A site built from leucine-rich helices and loops dotted with charge poses a chemical problem: how can a binder bury the greasy surface without stranding the polar groups beside it? Here the target is an ANTAR domain-containing protein from Streptomyces, and the binder is a nanobody. All structures and binding effects come from computation, not from experiment.

Target sequence: MSAELERLRAENRQLHEAVTSHAVVDQAIGVLVALGRISPTDGFAVLRQVSQHTNIKLSALAECILQHGRGADLPGPVQTELLTALKERFVPTGLFDKSGDAAAWIR

Starting nanobody: EVQLVESGGGQVETGGSLRLSCQASGSTLFIMSYAWFRQRPGKEREFVATIDVIDGSTTYGSSVKGRFTISRDNAKSTVYLQMNSLKPEDTAVYYCYAKTLRSESWGQGTQVTVSS

This is the structural model for those sequences.
Amino acid sequence: MSAELERLRAENRQLHEAVTSHAVVDQAIGVLVALGRISPTDGFAVLRQVSQHTNIKLSALAECILQHGRGADLPGPVQTELLTALKERFVPTGLFDKSGDAAAWIR
Amino acid sequence: EVQLVESGGGQVETGGSLRLSCQASGSTLFIMSYAWFRQRPGKEREFVATIDVIDGSTTYGSSVKGRFTISRDNAKSTVYLQMNSLKPEDTAVYYCYAKTLRSESWGQGTQVTVSS
């Protein structure tokens, strides 16, 4: 009787933590969608790549992005990997064909 | 969106130095590069310098190369322009610029006046 109650409480905590972790990741995807004008699927792919390259858990990375939206500094390695992932996925040659030529910026 | 605020402009004698600062705020997460532009009296806005956020590479306009240095502090989302050996021809409104994945932002400009 007491053991069953403790088992159910542990399972309830685990389910609650999973829901909270998914919510934080979804919120961070929303930030990337809004700021980058990218799809949610692409936003998740970017987060996953940054998580893999930095070895930061996905939920912790998501929290970093949310904190940054509130004014906190983004850790340098996270910012570097995020920009790298975005550049790799969303910078077609034509979109940034002027970035390598300073004269093209004058127009 | 990204807001850019310049500071450090003013009047200086020929041969003098000034350091401009530009603080970025707002949606700074996706800034890919910073640049400085200037508009001299009666002229079109012209490129001065740019810096890539990822690898730190820089490029300069020919009229300022060797005299001006662009730099940034990634943690503070701040970009600087160190201007040395100033000439009267450098008199202009200097604009900070940031390019993101999808958009670009400009500062309001800061006046630099180089007197004889």

Numbering runs sequentially along each chain, without an antibody scheme. Each candidate carries substitutions in the template, the best nanobody so far, and replaces it only by ranking higher.

Problem: Binder L29 in CDR1 rests against target H68, L74 and L82. In CDR2, D52 grazes target K87, and I54 contacts target L83 and K87. What do L29I, D52N and I54A do together?

Solution: The candidate ranks far lower and has no reliable bound structure. Reshaping one hydrophobic anchor, trimming another and removing a charge could each contribute.

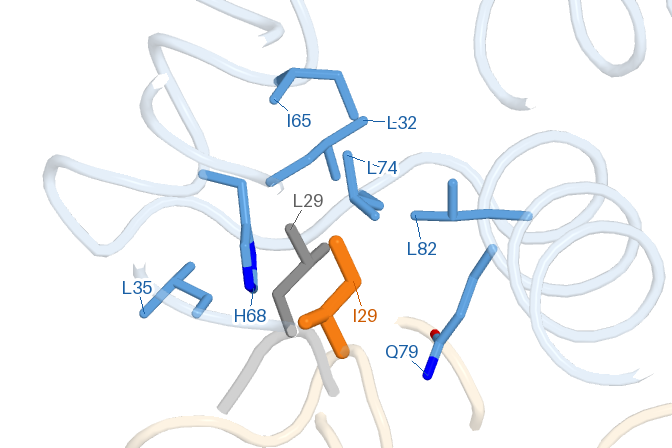
L29I among target residues including H68, L74 and L82, with the old side chain gray, the new one orange and the target's residues blue. Dashes in these pictures mark polar contacts in a single prediction; the text goes by what most predictions agree on, which may be fewer bonds.

Problem: Binder M32 in CDR1 leans on target L83. How does M32F fare?

Solution: Computed binding goes up, and this becomes the template. The ring keeps target L83 and adds L86, K87 and P92, while CDR3 gains contacts with target T93 and L95. A broad, rigid side chain probably fills this space better than slender methionine.

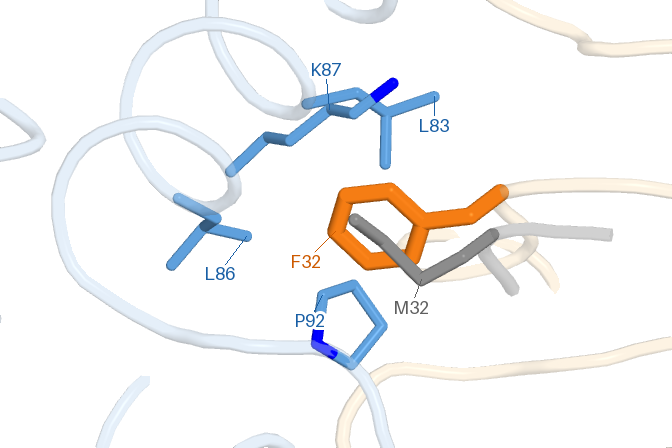
M32F with target L83, L86, K87 and P92.

Problem: Binder S103 in CDR3 only brushes target R37 and T93. Does S103G matter?

Solution: The ranking is essentially unchanged. Glycine makes no lasting contact, and gains elsewhere accompany losses, suggesting that the serine contributes little.

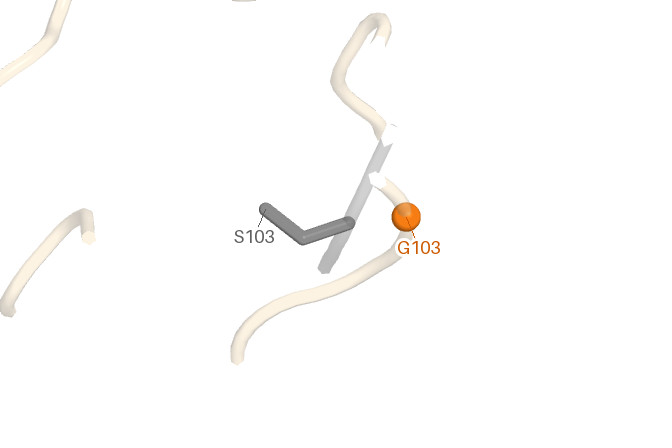
S103G, with no target residue close enough to draw.

Problem: Binder I31 in CDR1 has only glancing contact with target L83. What happens with I31F?

Solution: The candidate underperforms in silico. The ring is just as peripheral, and binder L29 and Y97 lose hydrogen bonds to target H68 and L95. The effect may be indirect, since contacts at position 31 do not explain it.

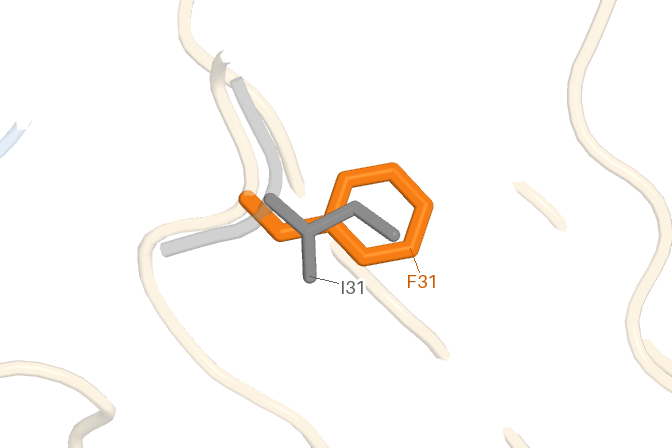
I31F, with no target residue near enough to show.

Problem: In this template, binder D52 forms a salt bridge with target K87. What does D52N do alone?

Solution: The modelled interaction gets weaker. Asparagine loses the bridge and merely skims target F96. Because it is similar in size to aspartate, the missing charge is the likely cause.

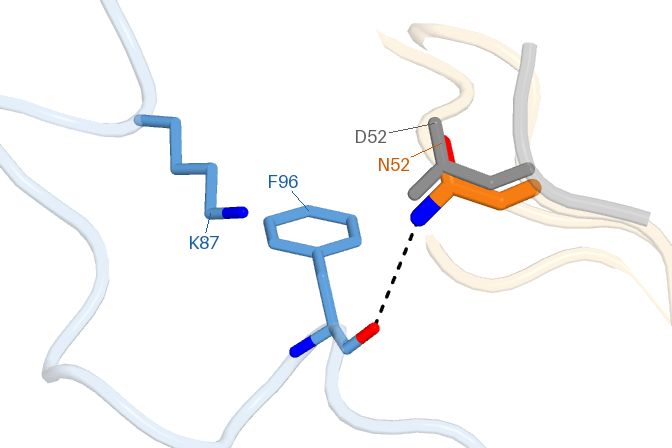
D52N with target K87 and F96.

Problem: In CDR3, binder K99 lies along target P92, T93 and G94, while T100 grazes target P92 and T93. How do K99R and T100L change things?

Solution: The candidate is predicted to bind more tightly and becomes the template, despite losing the D52 salt bridge. Arginine hydrogen-bonds to the backbone of target P92, T93 and F96, while leucine stays marginal. Arginine's forked donor group plausibly suits this loop, though neither substitution is tested alone.

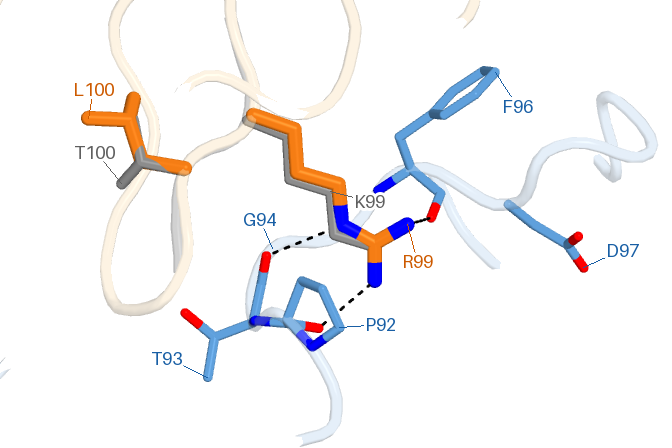
K99R and T100L beside target P92, T93, G94 and F96.

Problem: Binder F32 contacts target L83, L86, K87 and P92; binder I54 meets target L83; and Y97 in CDR3 meets target F96. What comes of F32M, I54L and Y97R?

Solution: Computed binding goes down, and the nanobody shifts position. Methionine now meets target K87 and W105, leucine meets target T84, and arginine pairs with target D97. The new salt bridge apparently cannot offset the loosened hold on target L83, but the blame cannot be divided.

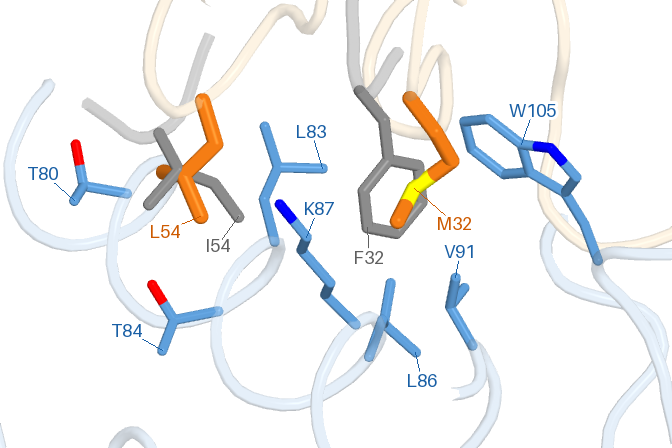
F32M and I54L near target L83, T84, K87 and W105.

Problem: Binder I54 sits against the target helix at L83. What about I54Y?

Solution: This candidate ranks much lower, with no dependable pose. Tyrosine may be too bulky to sit so close to the helix.

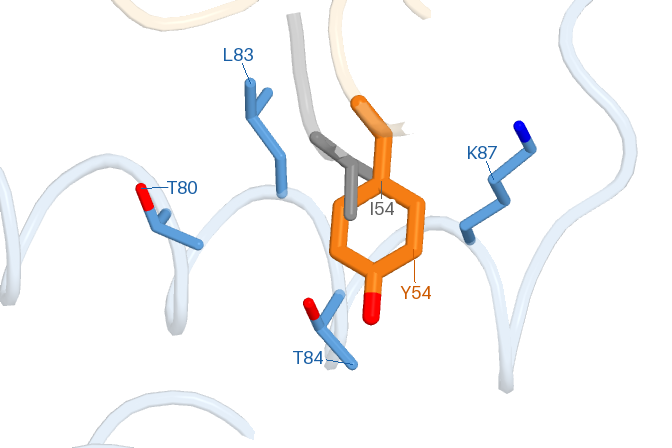
I54Y with target T80, L83, T84 and K87.

Problem: Binder T28 in CDR1 hydrogen-bonds through its backbone to target Q79, and binder F32 spans target L83, L86, K87 and P92. Where do T28Q and F32T lead?

Solution: The modelled interaction gets much weaker. Glutamine only brushes target Q79, and threonine hardly reaches target K87. Losing the ring's hydrophobic coverage is a likely reason, although T28Q may share the cost.

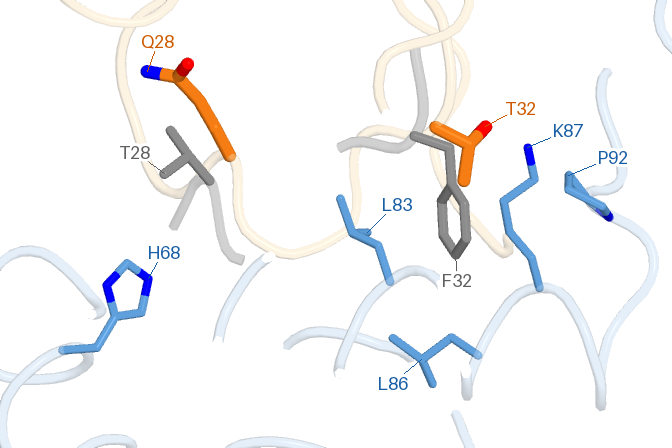
F32T and T28Q with target H68, L83, L86, K87 and P92.

Problem: Binder D52 now sits at the fringe of target K87 and K98. What is the effect of D52E?

Solution: Computed binding holds level, so the template stays. Glutamate finds no stable partner. Set beside D52N on an earlier template, this hints that charge matters more here than length.

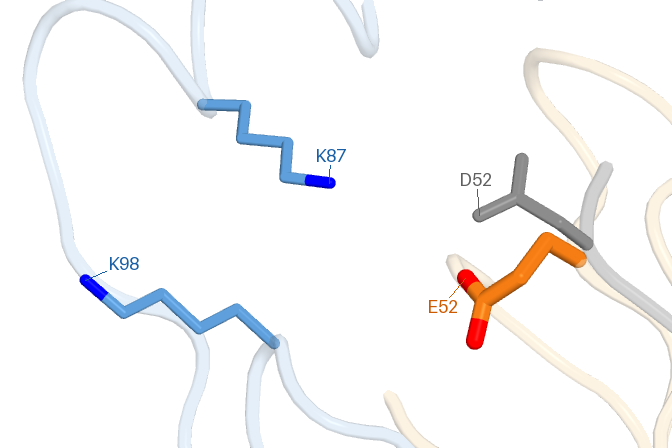
D52E with target K87 and K98.

Problem: Binder F30 in CDR1 nestles among target L32, L35, G36 and L86. How does F30L compare?

Solution: It outperforms the template in silico and replaces it. Leucine contacts target L35, L82 and L86, binder L29 also reaches target L35, and the D52 bridge to target K87 returns. The smaller side chain may settle more comfortably between the helices.

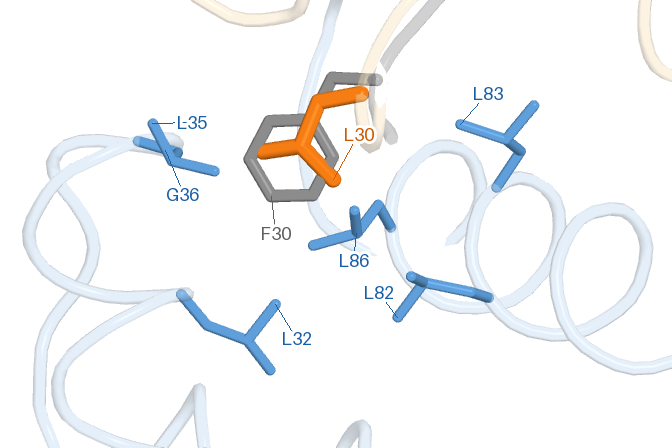
F30L among target L32, L35, G36, L82 and L86.

Problem: Binder F32 still covers target L83, L86, K87 and P92. What does F32A do?

Solution: Computed binding drops sharply, and no credible complex emerges. A methyl group presumably leaves the ring's space empty. As a lone substitution, this is strong evidence that position 32 anchors the modelled interface.

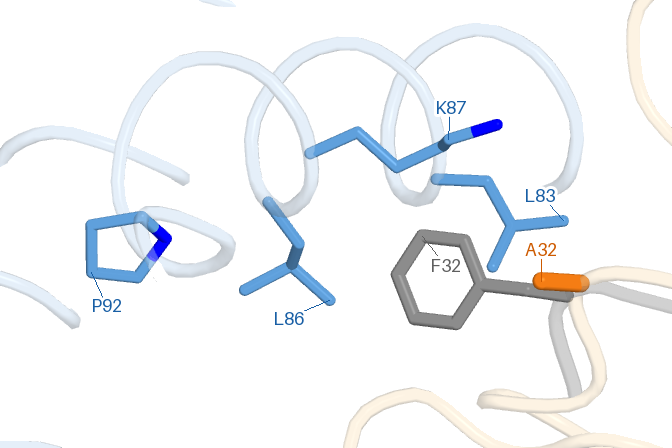
F32A with target L83, L86, K87 and P92.

Problem: Binder L101 in CDR3 touches target G36 and P92, and its backbone hydrogen-bonds to target T93. How does L101F perform?

Solution: The candidate is predicted to bind more weakly. The ring adds target L86 and F90, but binder F32 loses target L86 and the D52 salt bridge disappears. The two rings may compete for the same surface.

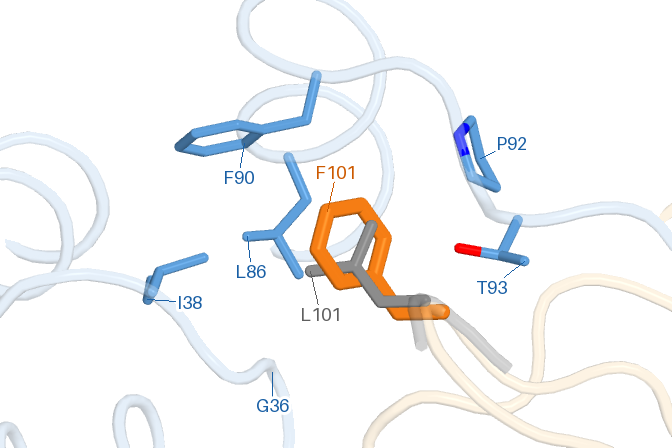
L101F with target G36, L86, F90, P92 and T93.

Problem: Binder E104 in CDR3 skims target G94. Does E104D make a difference?

Solution: The candidate ranks about the same. Aspartate only grazes target G94 and L95, so neither acid seems to contribute much.

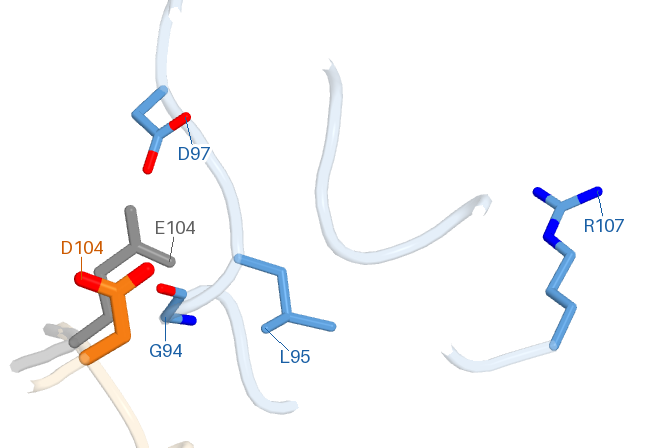
E104D near target G94, L95, D97 and R107.

Problem: Binder I31 brushes target Q79 and L83, binder F32 holds its patch around target L86, and binder L101 meets target G36, P92 and T93. What follows from I31R, F32L and L101E?

Solution: The candidate underperforms badly in silico, without a trustworthy pose. Removing the anchoring ring and putting charge at a hydrophobic contact are both plausible causes, but no substitution is isolated.

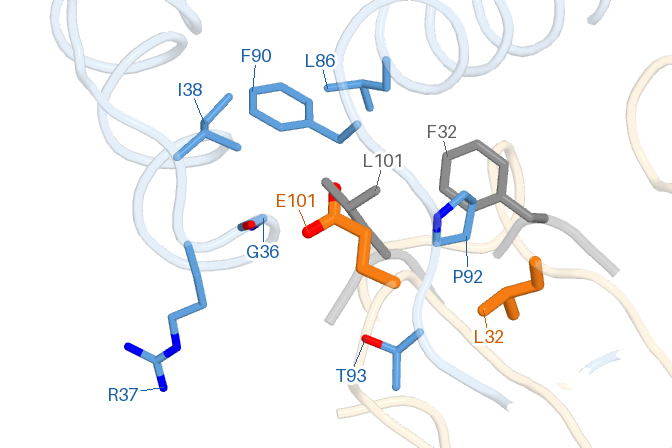
L101E and F32L, laid onto the template's pose, near target G36, L86, P92 and T93.

Problem: Binder T50 in CDR2 contacts target F96, while binder S103 and E104 graze target T93 and G94, respectively. What do T50N, S103G and E104R do together?

Solution: The modelled interaction gets stronger, making this the template. Asparagine lies against target K98 and W105, glycine has no steady partner, and arginine rests on target R107 and hydrogen-bonds to its backbone. Binder D52 switches its bridge to target K98, and binder F32 trades target L86 and P92 for F96. S103G was neutral earlier, so a better grip on the target's C-terminal stretch through the other two substitutions is the likelier explanation, though their shares are unknown.

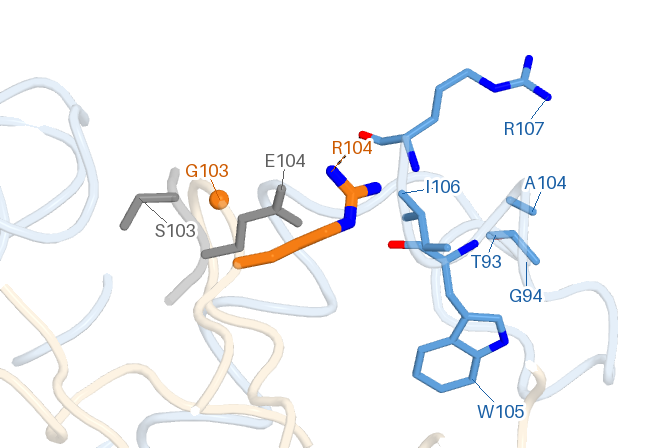
E104R and S103G near target T93, G94, W105 and R107.

That last candidate is the overall best. It carries F30L, M32F, T50N, K99R, T100L, S103G and E104R, has a confidently predicted interface, and ranks far above the starting nanobody.

Final nanobody: EVQLVESGGGQVETGGSLRLSCQASGSTLLIFSYAWFRQRPGKEREFVANIDVIDGSTTYGSSVKGRFTISRDNAKSTVYLQMNSLKPEDTAVYYCYARLLRGRSWGQGTQVTVSS

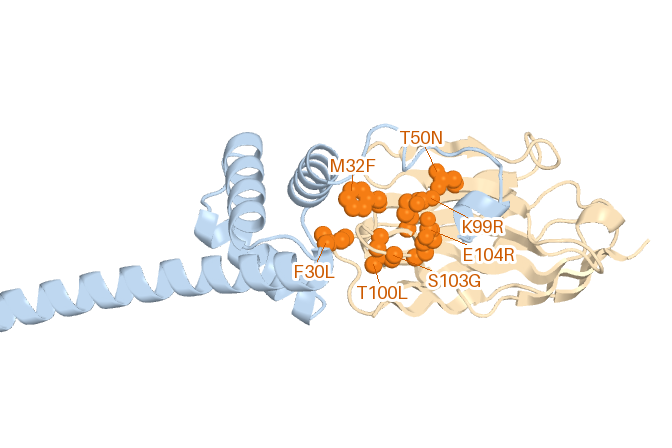
The final complex, target pale blue and binder pale orange, with side chains that differ from the start as orange spheres.

For this target, the predictions favor a hydrophobic core with carefully sized side chains. Binder L29 and L30 cover the helical surface around target L35, L82 and L86, with leucine preferred over phenylalanine at 30. Position 32 favors phenylalanine, which joins binder V53 and I54 around target L83. Binder L101 suits the spot beside target G36. A second patch, centered on target W105, is held by framework F37 and F47 together with binder N50 and Y97, although their individual contributions are untested.

Around the rim, the predictions favor an acid at binder position 52, near target K87 and K98. They also support arginines at 99 and 104, which can reach the target's loop backbone, although both arrived with other substitutions. Binder R102 likewise bonds to the backbone of target G36, while position 103 tolerates serine or glycine. The changes to avoid, by these predictions, are shrinking the ring at 32, neutralizing 52, and adding aromatic bulk at 31, 54 or 101.